Substitutions in a nanobody directed at a Fido domain-containing protein

The starting design was a nanobody (VHH) modelled against a largely helical face of a Fido domain-containing protein.

Target sequence: MLRIFIRMDIRKEDLLRINRGFGGGLRNDASLDFAFDKQEDKKIGPYKKLAYLLRAILVDHPFTDGNKRTAMFIVLAFSHGQDKRVDRELLLHQIVSIAKKNITDIRVISDRVKSAVK

Starting nanobody: EVQLVESGGGLVQPGGSLTLSCAASGFNISVFIVAWYRQAPGKKRELVAGIDIGGNTEYMDSVKGRFTISRDNAKNSVYLQMNSLRAEDTAVYYCATYPSPYAVARSGRGFALWGQGTLVTVSS

Predicted complex (target, then binder):
Amino acid sequence: MLRIFIRMDIRKEDLLRINRGFGGGLRNDASLDFAFDKQEDKKIGPYKKLAYLLRAILVDHPFTDGNKRTAMFIVLAFSHGQDKRVDRELLLHQIVSIAKKNITDIRVISDRVKSAVK
Amino acid sequence: EVQLVESGGGLVQPGGSLTLSCAASGFNISVFIVAWYRQAPGKKRELVAGIDIGGNTEYMDSVKGRFTISRDNAKNSVYLQMNSLRAEDTAVYYCATYPSPYAVARSGRGFALWGQGTLVTVSS
């Protein structure tokens, strides 16, 4: 049985390790702290929880390098945890677009990412 | 192009050998724990072997002494050398990377990036 809780069990230090895999380092962690606080919020669903992480990574640029690739990794791992496939081309387009346009609305981020996860 | 790609699977006779490769694309595999899993038809996915960032290894009991996991960080790859193969080793083999230093899940569950798998068939 696939567990949503296991998917939401990623810790801040795990995210930093993922980004280190892309050659980055932490520049500023204030936006990450807020996004990780949202992972404990029982009132929001898994795609909104993911959207908070993605906004923190893609719009606030907490890492010196690899922000987009860190976001890609997070969505791929999330999608595997949901037993879902990913349209990798569409996902990359959405990640780039979210970052380039500074999209901050959690519902919009969630819907855009959900469109690439089937 | 963040992905893991397994290769090296094929048809082999009992007692034979194969080397599986897990190549990371778009990220540096050296900072992750890497594990090999296998899933035979109708069976649960099971952990075969794992290697941590320092090169420490773990094996399931039935493959100890026959399989060797290794990493080559310069090639951004992890390998599974499989010797003395048996019919019961027939499965699709997957590699996965875990960002947490705490565990690889024995069932293959958890927050990880996965490859698509490579088929190993051991048949006389």

With each chain numbered sequentially, the binder's CDR1 lay over target Gly21 and Phe22, while CDR3 placed Pro99 against target Asp14 and Ile18. Binder Phe111 and Leu113 covered a hydrophobic patch including target Ile10, Phe73, Leu76 and Ala77. From the framework, Val2 reached target Phe22 and Arg69, and Trp114 hydrogen-bonded to target His80. All structures and changes in binding came from computation, not experiment. Each round modified the best design so far, termed the template.

The first round, S100K in CDR3, left the modelled interface about as good as before. Serine had only grazed target Asp14, whereas lysine formed a salt bridge with it. The new positive charge also lay near target Arg11, so repulsion may have offset the attraction.

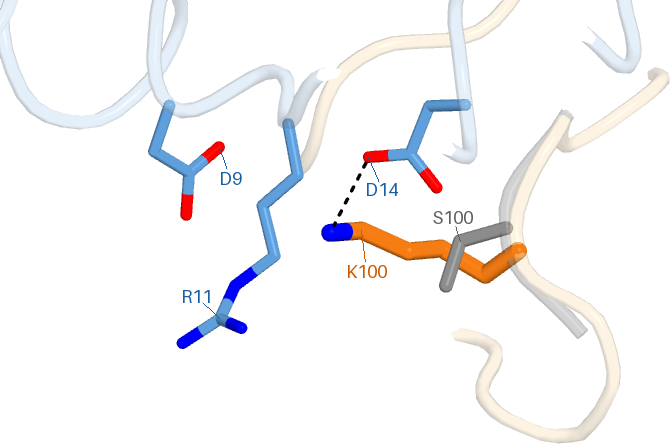
S100K beside target Asp9, Arg11 and Asp14, with the old side chain gray, the new one orange and target residues blue. In every panel, a dashed line is a polar contact in that particular model; the text follows the consensus of the predictions, so the two can differ.

With F27M in CDR1, the modelled interface improved, and the variant became the template. Methionine rested on target Phe22 as phenylalanine had. The backbone of binder Gly26 gained a hydrogen bond to target Arg69, although Val2 lost contact with target Met72. The more flexible side chain may have let the loop settle differently.

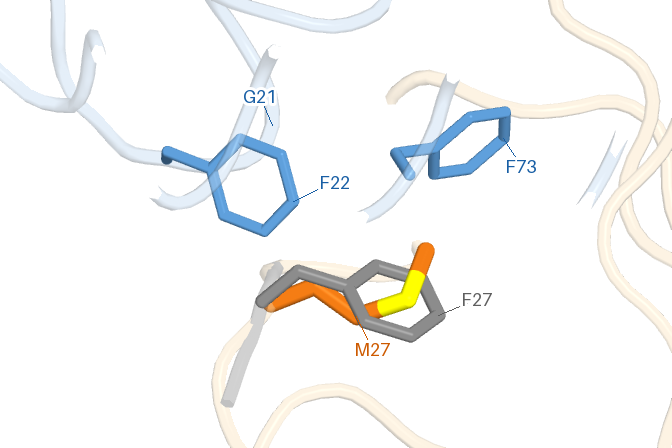
F27M with target Gly21, Phe22 and Phe73.

V31D, also in CDR1, was expected to hurt binding severely. Valine had lain against target Arg17, but the aspartate variant could not be placed reliably. Although arginine might seem to invite an acidic partner, this contact probably depended on nonpolar packing.

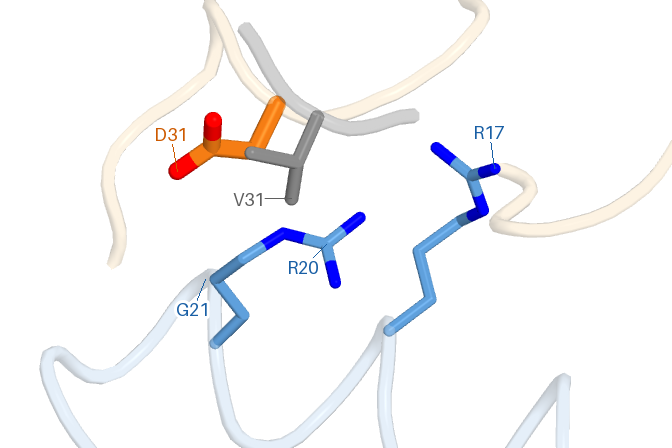
V31D with target Arg17, Arg20 and Gly21.

The CDR3 substitution A103I made little predicted difference. Alanine had contacted target Phe5, whereas isoleucine merely brushed target Asp14. Binder Pro101 and Arg106 also parted from target Arg17 and Ile4, respectively, suggesting that these contacts contributed little.

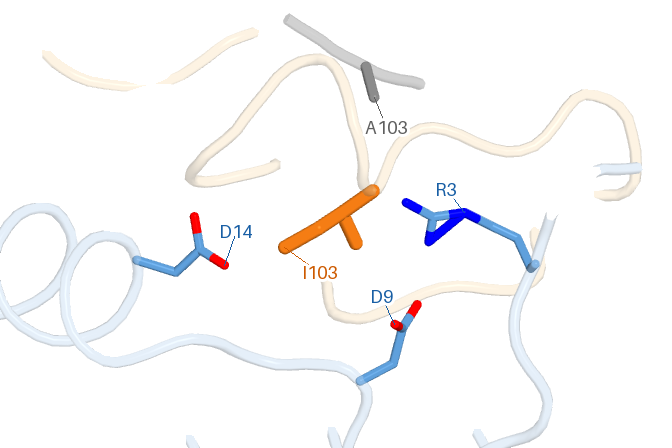
A103I with target Arg3, Asp9 and Asp14, the old binder superimposed on the new pose.

The modelled interface deteriorated sharply with P99V. Valine kept proline's contacts with target Asp14 and Ile18 and added Ile10 and Phe73, but the backbone hydrogen bond to target Arg17 disappeared. So did binder Arg45's hydrogen bond to target His80 and Phe111's contact with target Ile74. Extra packing apparently could not replace proline's restraint on the CDR3 backbone.

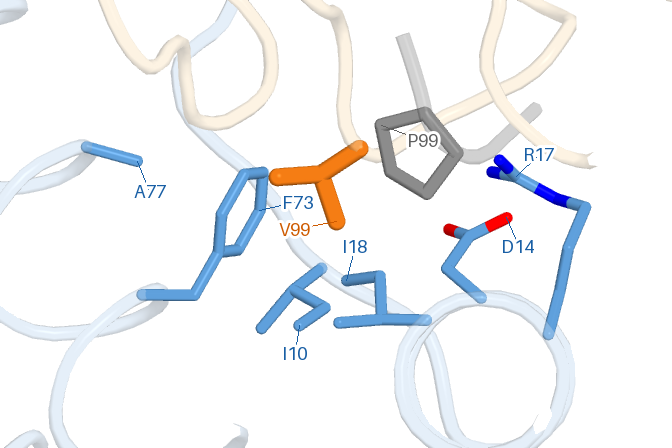
P99V with target Ile10, Asp14, Arg17, Ile18, Phe73 and Ala77.

Together, S100N and G108L in CDR3 were expected to hurt. Asparagine, like serine, only skimmed target Asp14 and Arg17, while position 108 traded a marginal contact with target His80 for one with Arg3. Binder Arg106 left target Ile4. Neither larger side chain gained firm packing, and their effects could not be separated.

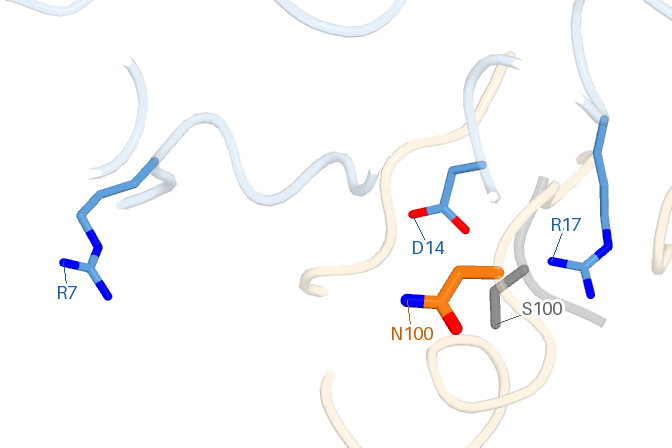
S100N with target Arg7, Asp14 and Arg17.

L113F, at the end of CDR3, caused a large deterioration in the modelled interface. Leucine had fitted against target Phe73 and Leu76, and phenylalanine gave no dependable binding arrangement. Since both are hydrophobic, the ring's size or shape was the likely obstacle.

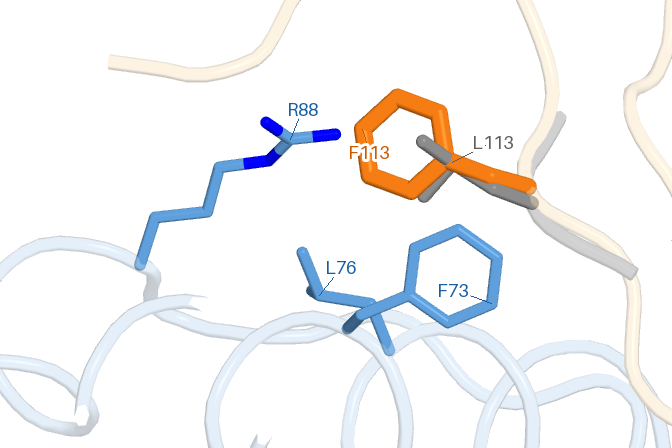
L113F with target Phe73, Leu76 and Arg88.

P99E was expected to hurt greatly. Where proline had sat against target Asp14 and Ile18 and bonded through its backbone to Arg17, glutamate left the nanobody's placement uncertain. It probably loosened the loop while bringing a negative charge to a partly hydrophobic, partly acidic site.

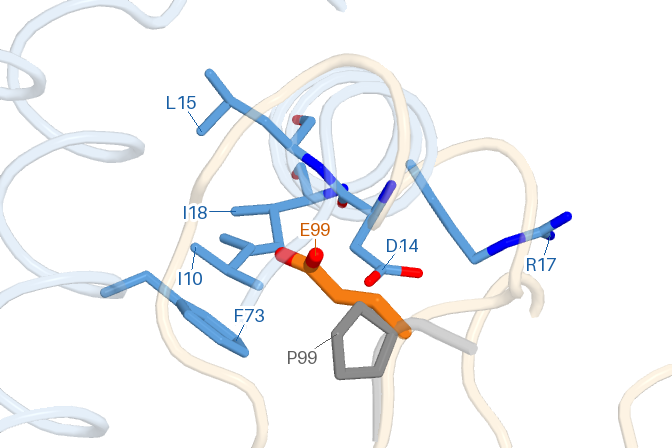
P99E superimposed on the earlier pose, with target Ile10, Asp14, Leu15, Arg17, Ile18 and Phe73.

Combining the reversion M27F with P101A in CDR3 was predicted to be roughly neutral, so the template kept Met27. Phenylalanine still met target Phe22, but the bond between binder Gly26 and target Arg69 was lost. Ala101 gave up proline's packing against target Arg17, while neighbouring Tyr102 gained contact with target Arg11, perhaps in compensation.

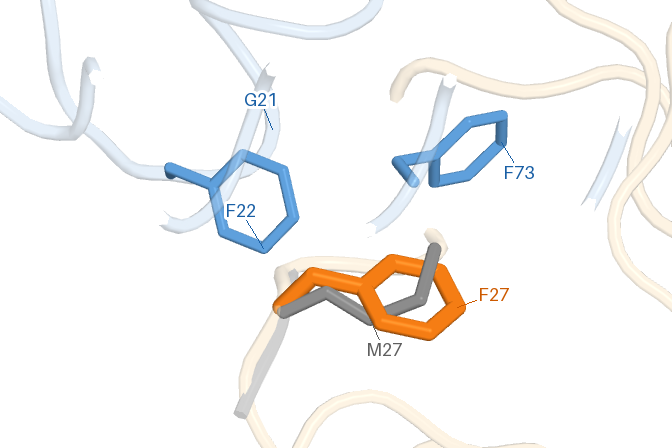
M27F with target Gly21, Phe22 and Phe73.

G26Q in CDR1 and F111I in CDR3 were jointly expected to help, and both entered the template. Gln26 lay lightly against target Phe22 and Arg69, without glycine's backbone hydrogen bond. Phe111 had spanned target Ile10, Phe73, Ile74, Ala77 and Phe78, of which isoleucine retained only Ile10. Binder Met27 reached target Phe73, while Arg45 lost its bond to target His80. These changes, mostly losses, did not explain the gain, and neither substitution could be credited alone.

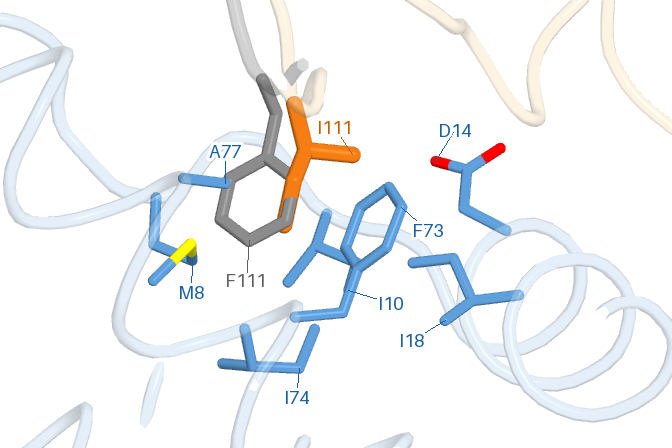
F111I with target Met8, Ile10, Asp14, Ile18, Phe73, Ile74 and Ala77.

When P99Y was paired with A112S in CDR3, the modelled interface deteriorated severely. Tyrosine left proline's site for target Met8, Ile10 and Ala77 and hydrogen-bonded to the Asp9 backbone, while serine pressed closer than alanine to target Phe73 and Ala77. The nanobody shifted, its Met27 and Leu113 leaving target Phe73 and its Ile111 exchanging target Ile10 for His80. The backbone bond to target Arg17 survived, so it evidently could not hold the arrangement alone.

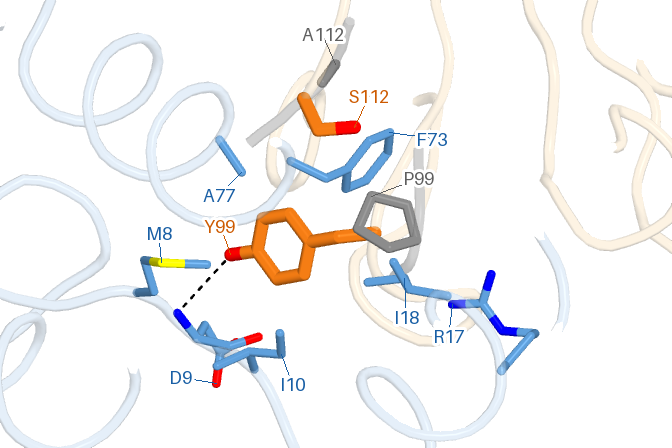
P99Y and A112S with target Met8, Asp9, Ile10, Arg17, Ile18, Phe73 and Ala77, the old binder superimposed on the new pose.

A105S was expected neither to help nor to hurt. Neither residue at this CDR3 position engaged the target consistently, which may explain the tolerance. Elsewhere, binder Ser100 gained a hydrogen bond to target Arg11, and Met27 lost contact with target Phe73.

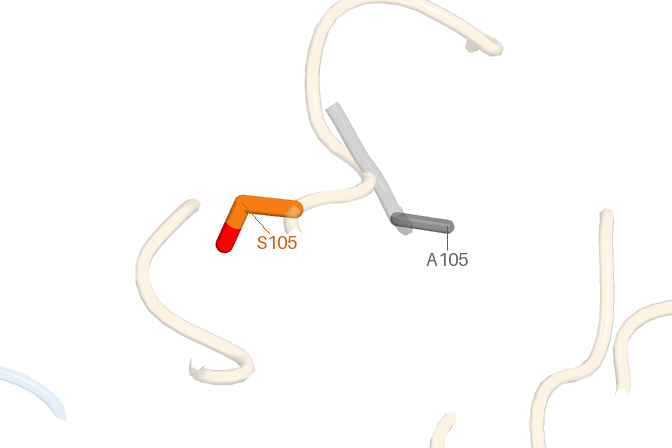
A105S, the old binder superimposed on the new pose, with no target residue near enough to draw.

At the adjacent position, V104I made the modelled interface deteriorate. Valine had lacked a stable partner, and isoleucine only grazed the target's N-terminal stretch from Leu2 to Phe5. Such faint contacts offered no clear explanation.

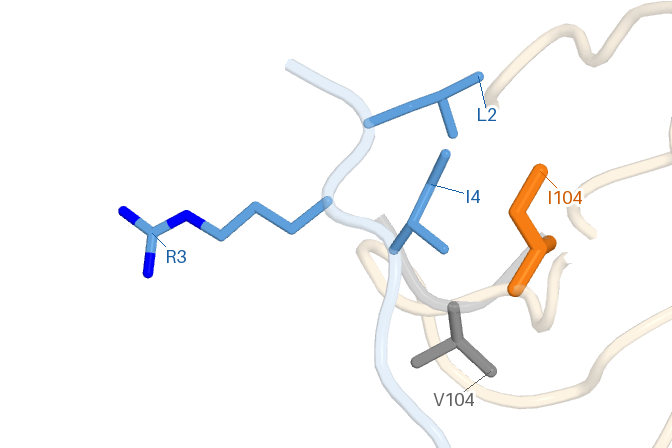
V104I with target Leu2, Arg3 and Ile4.

A112W was expected to hurt badly. Alanine had sat just within reach of target Phe73 and Ala77, and no convincing complex emerged with tryptophan. There was probably too little room for an indole ring.

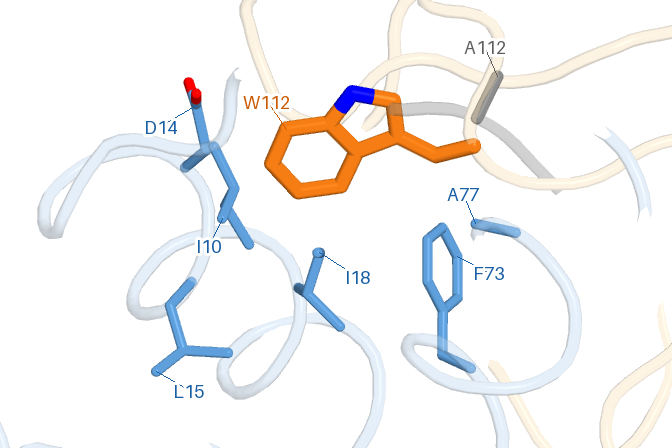
A112W superimposed on the earlier pose, with target Ile10, Asp14, Leu15, Ile18, Phe73 and Ala77.

With T97M, at the base of CDR3, the modelled interface improved, and the substitution was kept. Methionine, like threonine, scarcely met target Phe73. However, binder Val2 regained target Met72, and Ile111 added packing against target Asp14 and Ile18, suggesting an indirect effect on how the nanobody was seated.

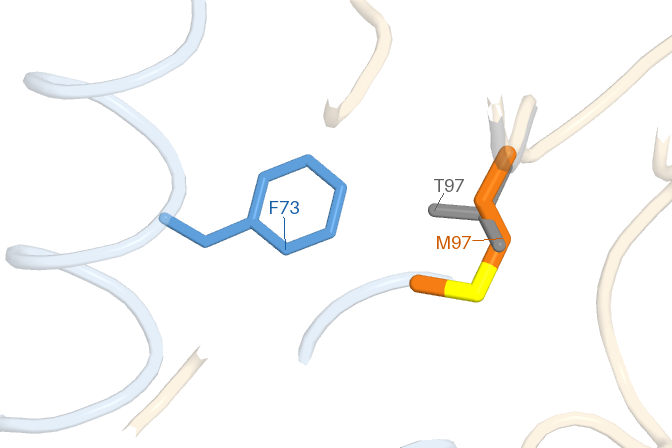
T97M with target Phe73.

The best design overall thus carried G26Q, F27M, T97M and F111I. It was modelled with confidence and predicted to bind far better than the starting nanobody.

Final sequence: EVQLVESGGGLVQPGGSLTLSCAASQMNISVFIVAWYRQAPGKKRELVAGIDIGGNTEYMDSVKGRFTISRDNAKNSVYLQMNSLRAEDTAVYYCAMYPSPYAVARSGRGIALWGQGTLVTVSS

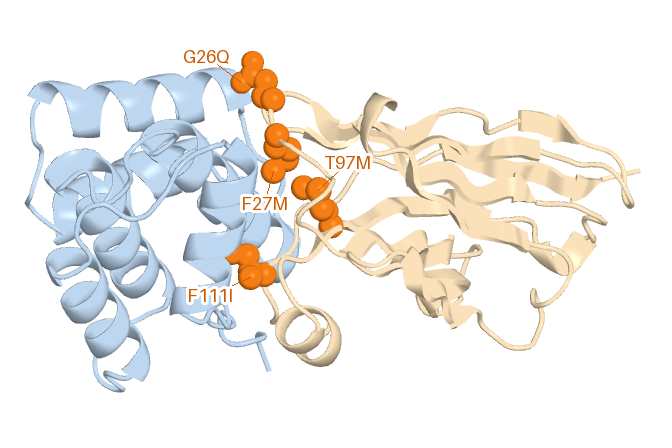
The final complex, with the target pale blue, the binder pale orange and side chains differing from the start as orange spheres.

Taken together, the predictions favored a binder that covered the target's hydrophobic surface around Ile10, Ile18, Phe22 and Phe73 with Val2, Met27, Phe32, Ile111 and Leu113, supported by Met97. They favored proline at binder position 99 and nonpolar valine at 31, both beside target Arg17. Polar contacts surrounded this core in the final model: binder Glu1 with target Arg88, Ser100 with Arg11 and Asp14, Tyr102 and Arg106 with Asp9, Trp114 with His80, and the CDR1 backbone with Gly21 and Arg69. Binder positions 103 and 105 tolerated the substitutions tried. The predictions argued most strongly against acidic side chains at 31 or 99, the other tested replacements of Pro99, and bulky aromatic rings at 112 or 113.